The target was a four helix bundle protein from Bacteroidota.

Target sequence: MEKIEFIKQFKNRTKKLSVDIILMYNTLKKTEATKVIGYQIIKSATSTAANYRASCISRSKKEFYSKISITVEEADETVFWLEILRDSELASRKIIDPLLKEAEEIVKVVSKARKNTSFD

Starting antibody Fv, numbered sequentially along each chain: VH: EVQLVQSGAEVKKPGESLKISCKGSGYTFTDYIIGWVRQMPGKGLEWMGDIYIGYDIKTYSEKFKVQVTISADKSISTAYLQWSSLKASDTAMYYCARSPLGRPTERVIILEYWGQGTLVTVSS VL: DIVMTQTPLSLSVTPGQPASISCRSSQSVVDNLGNTNLHWYLQKPGQSPQLLIYKVSNRFSGVPDRFSGSGSGTDFTLKISRVEAEDVGVYYCSQSDVDSATFGQGTKVEIK

Predicted structure:
């Protein structure tokens, strides 16, 4: 798969995860706990997508590394909040486990992109 | 065409083990939920539990949670319902049925396609 | 647990006449998004159950338009505008969420 096509597909992939997390949140009973977790996970998921897009238009390797590093952190935080929802049983595993698998794969991809960035 | 084909009728004695099967075809097996429904002779339908095949997520009715085991083998597109020790009260027709998962806002159990049923008779 | 109560339990209908089956839930079957997860199944004599109506009023693929569902809150109705011989069997209402389902006790429909 060519780099340009991969980037296009991965932008869509991170955006889709953000939308699916918002849709998941809408299914939850609204309590103080779910509202707090919902705010955090929506923020981290959408920040993952936004910062990945920003990294794709960076003007230097240093700028790319900065943006992809934020992307890695926000993606990992999204994994954490999905784990919290699963382990607290605030959401069905049939809803959470597909999202968690996708978030974990996104972390792997963006972590590799950061690791492969050489600029010294 | 979506099809669910169940294993044949069984005649068993109390205390014996049993594993019945439900083979799916005509669709991507791992994308769906397979549910199990019991119908005792002359009685209505009872949801026993289900399995989300792709993630091996098993959900049980409280009534059946300790009485049966639900499992699947993805490589042969087959779901299973299993007893370790049958009782006479397990005599019933058992159906498997497929439910879509859909988008997060649409995820509820809706049994769209059903197997032909497996009659299990347990008598001394 | 949610209890689904159907009335009547048995119904004899002259061919070509309408039929109506009621289903009542012990609790609301409306989810957090406002969707009403109430479904109808038919089991014809000697056959497996089949889906007729999902989410109150949506006919499943291949279901004739003489079948319609309605209702809200805890009270739901399945109507058959003109009963045909092939419509005989036991009708079940059902409620569900992502992790559970419950059926009514069934309504047997016969032709007289």
């Amino acid at each position: 798969m060519e780099k340009i096509e991969f980037i296009k597909q991965f932008k869509n992939r991170t955006k889709k995860l953000s939308v699916d997390i918002i849709l998941m949140y809408n299914t939850l009973k609204k309590t103080e706990a779910t509202k707090v977790i919902g705010y955090q996970i929506i923020k981290s998921a959408t920040s993952t997508a936004a910062n990945y897009r920003a990294s794709c238009i960076s003007r230097s390797k240093k700028e790319f590394y900065s943006k992809i590093s934020i992307t890695v952190e926000e993606a990992d935080e999204t994994v954490f909040w999905l784990e919290i929802l699963r382990d607290s049983e605030l959401a069905s595993r049939k809803i959470i486990d597909p999202l968690l698998k996708e978030a974990e794969e996104i972390v792997k991809v963006v972590s590799k992109a950061r690791k492969n960035t050489s600029f010294d | 065409e979506v099809q669910l084909v169940q294993s044949g009728a069984e005649v068993k004695k109390p205390g014996e083990s049993l594993k019945i099967s439900c083979k799916g075809s005509g669709y991507t097996f791992t994308d769906y939920i397979i549910g199990w429904v019991r119908q005792m002779p002359g009685k209505g339908l009872e949801w026993m539990g289900d399995i989300y095949i792709g993630y091996d997520i098993k959900t049980y009715s409280e009534k059946f949670k300790v009485q049966v085991t639900i499992s699947a083998d993805k490589s042969i597109s087959t779901a299973y319902l299993q007893w370790s020790s049958l009782k006479a009260s397990d005599t019933a027709m058992y159906y498997c049925a497929r439910s879509p998962l859909g988008r997060p806002t649409e995820r509820v159990i809706i049994l769209e396609y059903w197997g032909q049923g497996t009659l299990v008779t347990v008598s001394s | 647990d949610i209890v689904m109560t159907q009335t009547p339990l048995s119904l004899s209908v002259t061919p070509g006449q309408p039929a109506s089956i009621s289903c009542r839930s012990s609790q609301s079957v409306v989810d957090n998004l406002g969707n009403t997860n109430l479904h109808w199944y038919l089991q014809k004599p000697g056959q497996s159950p089949q889906l007729l109506i999902y989410k109150v009023s949506n006919r499943f693929s291949g279901v004739p338009d003489r079948f319609s569902g309605s209702g809200s809150g805890t009270d739901f109705t399945l109507k058959i505008s003109r009963v045909e011989a092939e419509d005989v069997g036991v009708y079940y209402c059902s409620q569900s969420d992502v992790d559970s389902a419950t059926f009514g006790q069934g309504t047997k429909v016969e032709i007289k």

All structures and binding outcomes reported here came from computation, not experiment.

## Step 1: heavy 104 and 107

Heavy P104W and R107M, both in CDR-H3, together outperformed the starting design in silico. Pro104 had contacted target Leu23 and Met24; the larger tryptophan gave up Met24 but added Asp20, Ile95 and Leu99. Met107 only grazed target Lys94 and Ile95, losing arginine's hydrogen bond to the Lys94 backbone. Broader hydrophobic coverage may have helped, but neither mutation was tested alone. Both entered the running best.

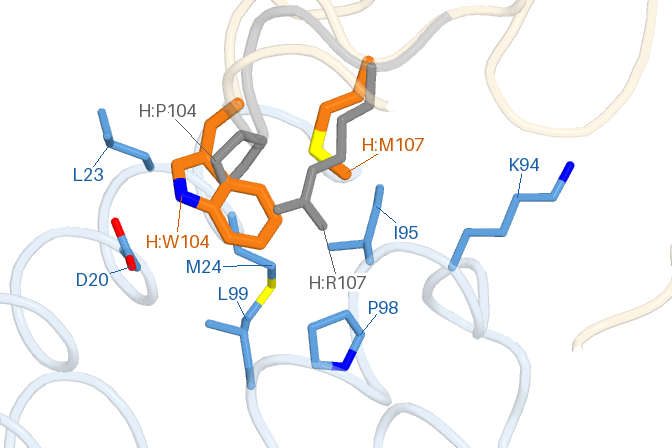
Heavy P104W and R107M (old side chains gray, new orange) with target residues in blue, including Leu23, Met24, Lys94 and Ile95. Here and below, any dashes link polar atoms that lie close in one sampled model; only those that persist from model to model count as bonds in the text.

## Step 2: heavy 52 and 109

Heavy Y52G in CDR-H2, with I109L in CDR-H3, scored far below the running best. Tyr52 had rested against target Lys94, which Ile109 merely brushed. The variant could not be placed reliably on the target. Removing the aromatic ring plausibly left Lys94 less enclosed.

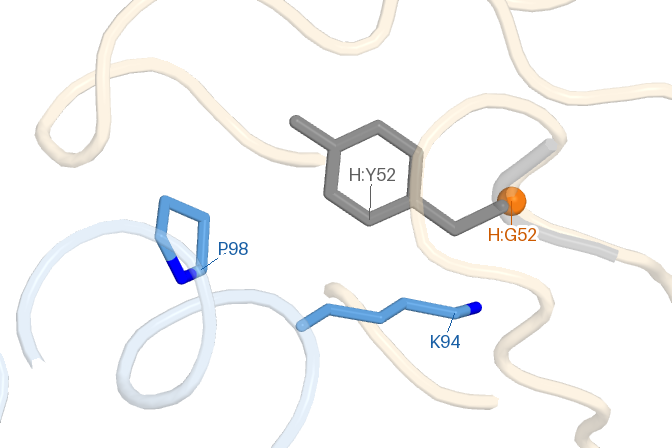
Heavy Y52G beside target Lys94 and Pro98.

## Step 3: heavy 104 and 107

Heavy W104F and M107Q scored about level with the running best and were not kept. Phe104 preserved tryptophan's contacts and added target Met24, while Gln107 lay against target Ile95. The smaller ring apparently covered this nonpolar patch adequately.

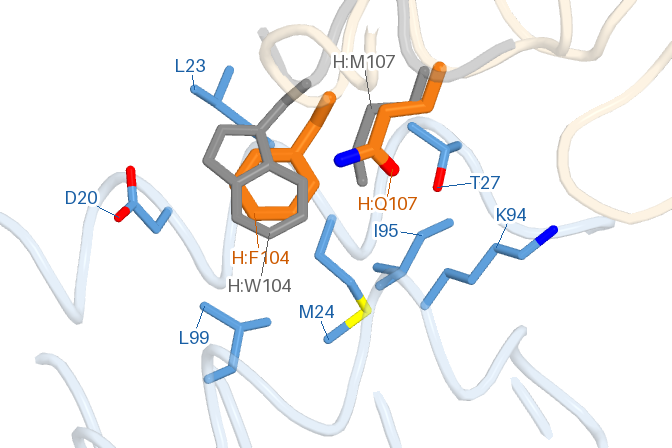
Heavy W104F and M107Q near target Asp20, Leu23, Met24, Ile95 and Leu99.

## Step 4: heavy 57 and 104

Heavy I57V in CDR-H2 and the reversion W104P were predicted to stabilize the complex, and both were carried forward. Val57 retained isoleucine's contacts with target Arg93, Lys94 and Asp97. Proline exchanged target Leu99 for Met24 while keeping Asp20, Leu23 and Ile95. Elsewhere, heavy Arg103 gained contact with target Leu23, and light Val98 with target Ser92. The smaller side chains may have let neighboring residues settle closer.

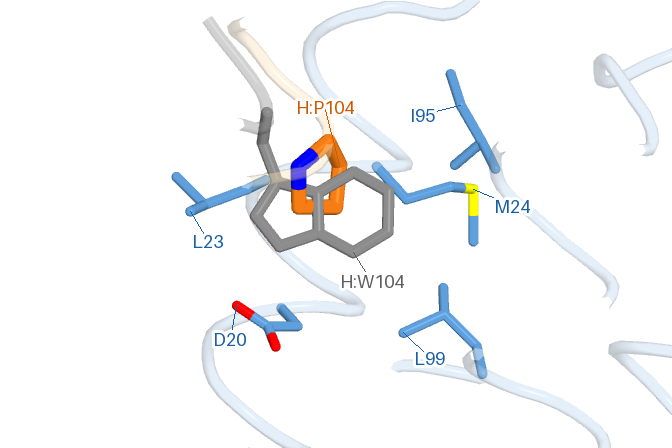
Heavy W104P among target Asp20, Leu23, Met24, Ile95 and Leu99.

## Step 5: heavy 105 and light 32

Heavy T105V in CDR-H3, with light N32I in CDR-L1, was computed to be strongly unfavorable. Val105 lost threonine's contact with target Leu23. Ile32 still touched target Thr27 but lacked asparagine's hydrogen bond to its backbone and the contact with Leu28. Heavy Arg103, heavy Pro104 and light Val98 also lost contacts, suggesting that replacing these polar side chains disturbed the wider interface.

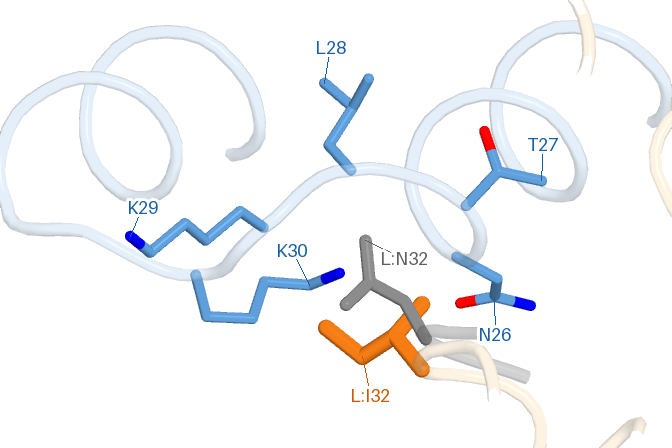
Light N32I alongside target Asn26 through Lys30.

## Step 6: heavy 33 and 107

Heavy I33D in CDR-H1 and M107F were computed to be roughly neutral and were not adopted. Asp33 kept isoleucine's contact with target Lys94 and added a salt bridge, but light Asp99 lost its bridge to that lysine. One charge pair thus seemed to replace another. Phe107, like methionine, contacted target Lys94 and Ile95.

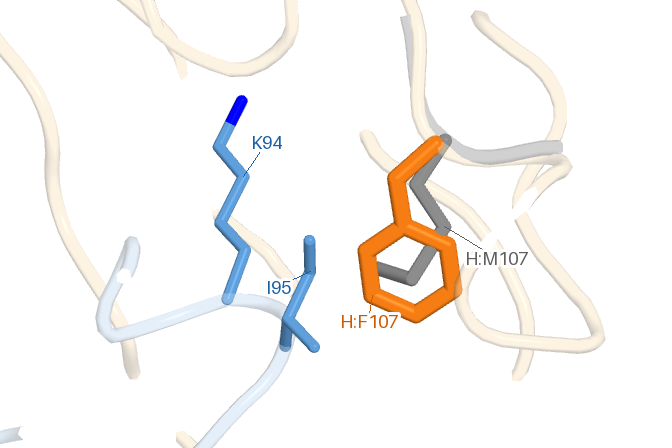
Heavy M107F next to target Lys94 and Ile95.

## Step 7: light 32 and 99

With light N32L and D99A, the latter in CDR-L3, the design was predicted to bind far worse. Its placement was uncertain, leaving only the former contacts to interpret. Nonpolar side chains could not reproduce Asn32's hydrogen bond to target Thr27, or Asp99's hydrogen bond to target Ser92 and salt bridge to Lys94.

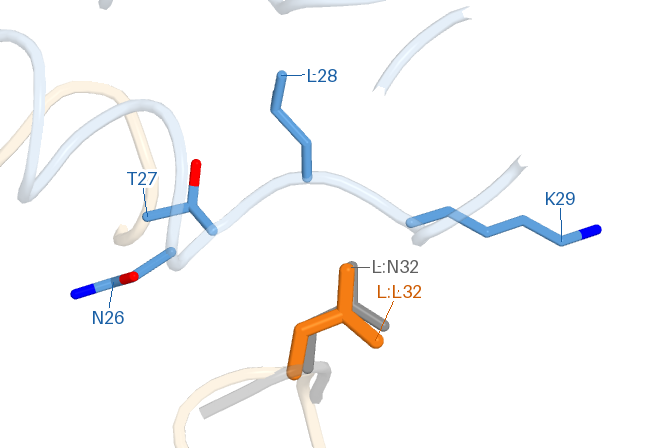
Light N32L, overlaid on the earlier design's pose, near target Asn26 through Lys29.

## Step 8: light 32 and 99

Light N32D and D99W greatly underperformed the running best in silico, again without a dependable binding geometry. Aspartate resembles asparagine in shape but lacks its hydrogen-bond donor. Tryptophan put a bulky, uncharged ring where a carboxylate had met target Ser92 and Lys94. Either change could have been responsible.

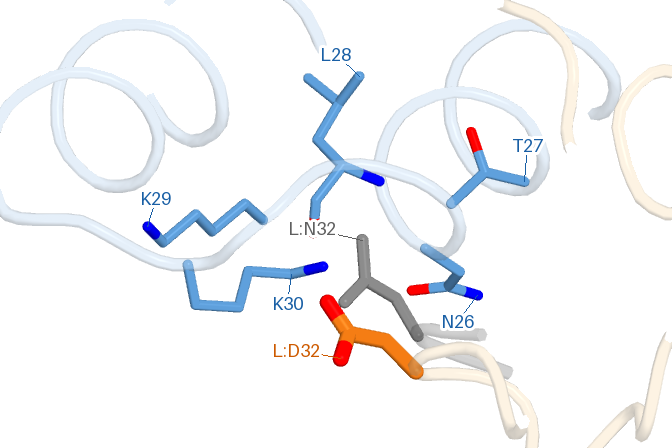
Light N32D with target Asn26 through Lys30.

## Step 9: heavy 57 and light 99

Heavy V57E with light D99Q was predicted to destabilize the complex severely. New contacts could not be assigned with confidence. Val57 had touched target Asp97, which might repel glutamate despite the neighboring Arg93 and Lys94. Glutamine, although polar, lacked the charge for Asp99's salt bridge to target Lys94.

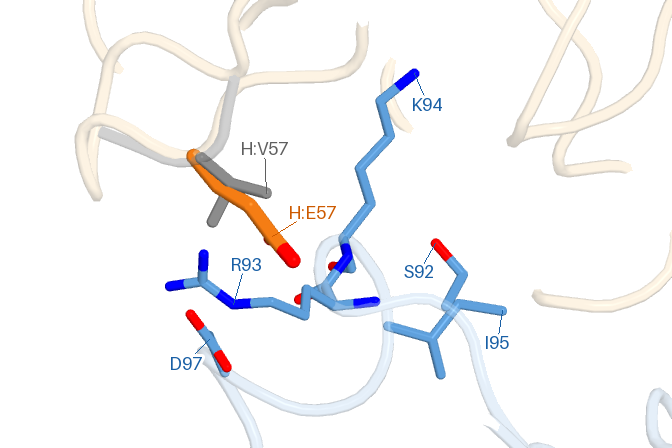
Heavy V57E, overlaid on the earlier design's pose, near target Arg93, Lys94 and Asp97.

## Step 10: heavy 52 and 104

Heavy Y52V and P104R scored far below the running best. Val52 kept target Lys94 but lost tyrosine's contact with Pro98. Arg104 abandoned proline's hydrophobic contacts and formed a salt bridge with target Asp20, while approaching the like-charged Lys16. Heavy Arg103 lost its own Asp20 bridge and its Leu23 contact, and heavy Ile33 parted from target Lys94. The new bridge therefore appeared to compensate for little.

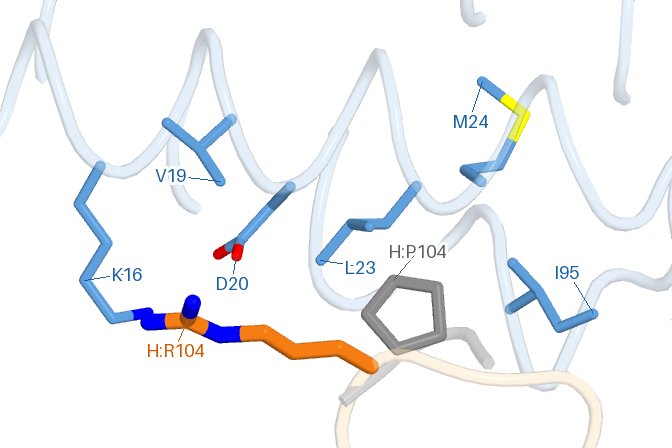
Heavy P104R near target Lys16, Asp20, Leu23, Met24 and Ile95.

## Step 11: heavy 52 and 105

Heavy Y52L and T105V underperformed in silico. Leu52 reached target Lys94 but not Pro98, suggesting that tyrosine's ring spanned the two better. Val105 this time preserved the contact with target Leu23, but heavy Arg103 lost it, and light Asn32 no longer touched target Leu28.

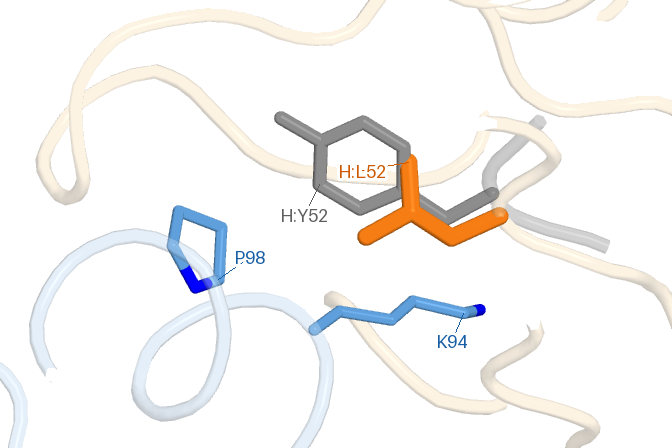
Heavy Y52L beside target Lys94 and Pro98.

## Step 12: heavy 53 and 107

Heavy I53P in CDR-H2 and M107D were computed to be highly unfavorable, and no reliable complex emerged. Ile53 had made no consistent target contact, but proline could have distorted its loop. Aspartate introduced a short, charged side chain where methionine had lain against target Lys94 and the hydrophobic Ile95.

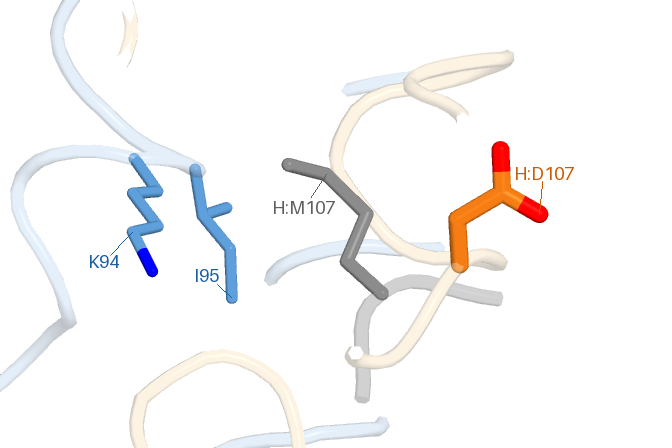
Heavy M107D with target Lys94 and Ile95.

## Step 13: heavy 101 and 105

Heavy L101V and T105N, both in CDR-H3, scored above the running best and were retained. Neither residue at 101 contacted the target consistently, and Asn105 touched target Leu23 as threonine had. Light Asn32 lost its contact with target Leu28. These contacts did not explain the gain.

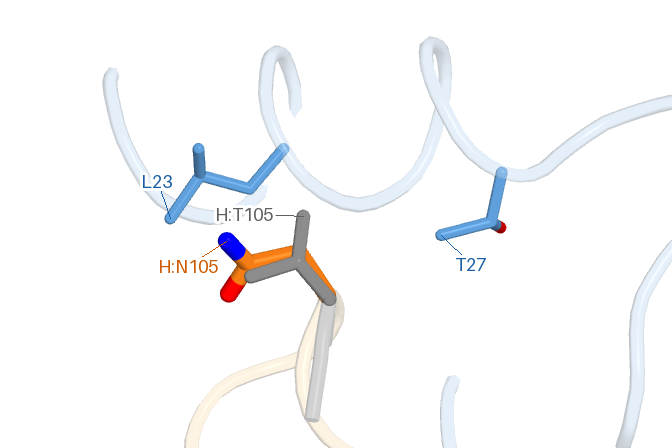
Heavy T105N near target Leu23 and Thr27.

## Step 14: heavy 57 and 104

The variant carrying heavy V57Y and P104K was predicted to bind much worse. Tyr57 kept target Arg93 and Lys94 but lost Asp97. Lys104 made no lasting contact, whereas proline had covered target Asp20, Leu23, Met24, Ile95 and Leu99. Heavy Arg103 lost target Asp20 and Leu23, and heavy Met107 exchanged target Lys94 for Thr27, consistent with a displaced CDR-H3.

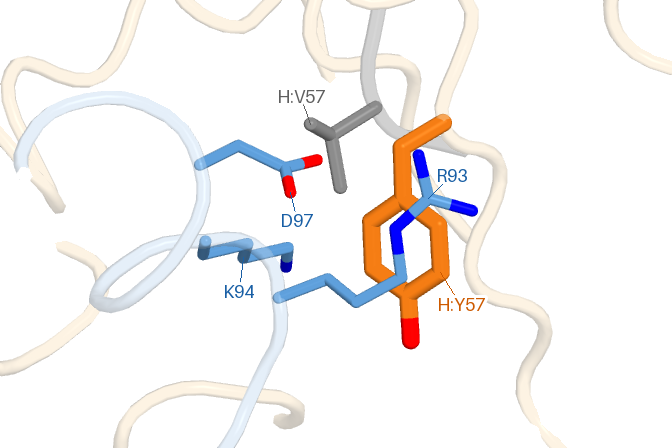
Heavy V57Y beside target Arg93, Lys94 and Asp97.

## Step 15: heavy 104 and light 99

Heavy P104S with light D99G scored far below the running best, and its orientation on the target was unresolved. Serine offered less rigidity and nonpolar surface than proline, while glycine removed the side chain that had engaged target Ser92 and Lys94. Both losses may have contributed.

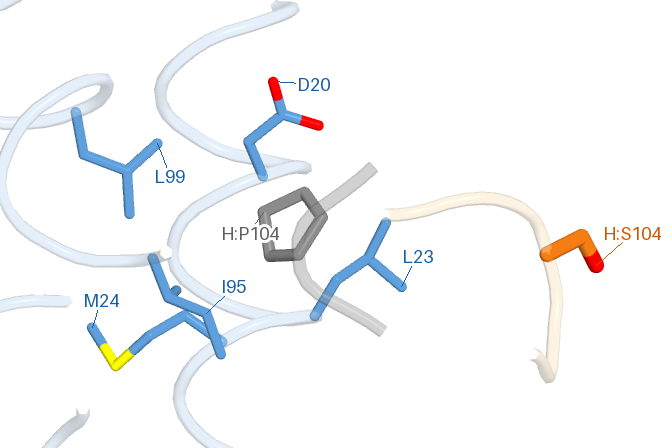
Heavy P104S, overlaid on the earlier design's pose, among target Asp20, Leu23, Met24, Ile95 and Leu99.

## Step 16: heavy 107 and light 98

Heavy M107L and light V98D, in CDR-L3, were predicted to destabilize the complex. Leu107 preserved methionine's contacts. Asp98 kept the backbone hydrogen bond to target Lys94 and gained a hydrogen bond to Ser92, but lost valine's packing, including against Ile95. Light Asp99 lost both its polar interactions, possibly through competition between adjacent carboxylates.

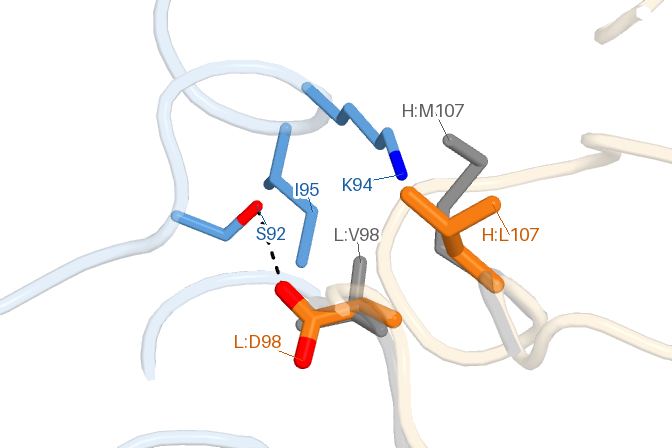
Light V98D and heavy M107L near target Ser92, Lys94 and Ile95.

## Final design and target preferences

The best design came from step 13 and carried heavy I57V, L101V, T105N and R107M, with the light chain unchanged. It scored far above the start, and its interface was predicted with confidence.

Final sequence: VH: EVQLVQSGAEVKKPGESLKISCKGSGYTFTDYIIGWVRQMPGKGLEWMGDIYIGYDVKTYSEKFKVQVTISADKSISTAYLQWSSLKASDTAMYYCARSPVGRPNEMVIILEYWGQGTLVTVSS VL: DIVMTQTPLSLSVTPGQPASISCRSSQSVVDNLGNTNLHWYLQKPGQSPQLLIYKVSNRFSGVPDRFSGSGSGTDFTLKISRVEAEDVGVYYCSQSDVDSATFGQGTKVEIK

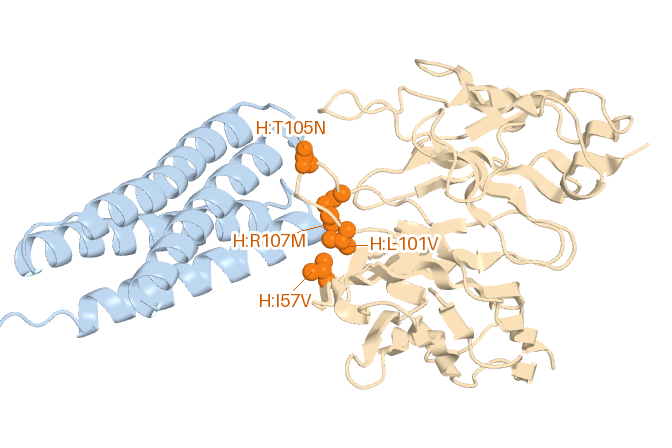
The final complex, with the target pale blue, the binder pale orange and side chains differing from the start as orange spheres.

The predictions favored a binder that surrounded target Lys94. Heavy Asp50 and light Asp99 supplied opposite charge, while heavy Ile33, Tyr52, Val57 and Met107 and light Val98 enclosed it. Heavy Tyr52 and Tyr55 also covered target Pro98. On the hydrophobic patch around target Leu23, Met24 and Ile95, proline or an aromatic ring suited heavy 104, with heavy Arg103 bridging to target Asp20. Light Asn32 supplied an amide for the target Thr27 backbone.

Because mutations came in pairs, preferences at single positions remained inferences. The predictions favored keeping heavy Tyr52, light Asn32 and light Asp99, as every variant replacing one scored lower. They also favored a compact aliphatic residue at heavy 57 and tolerated methionine, glutamine or phenylalanine at heavy 107. They disfavored variants with arginine, lysine or serine at heavy 104, valine at heavy 105, or aspartate at heavy 107 or light 98, and showed no gain where a new salt bridge merely displaced an existing one.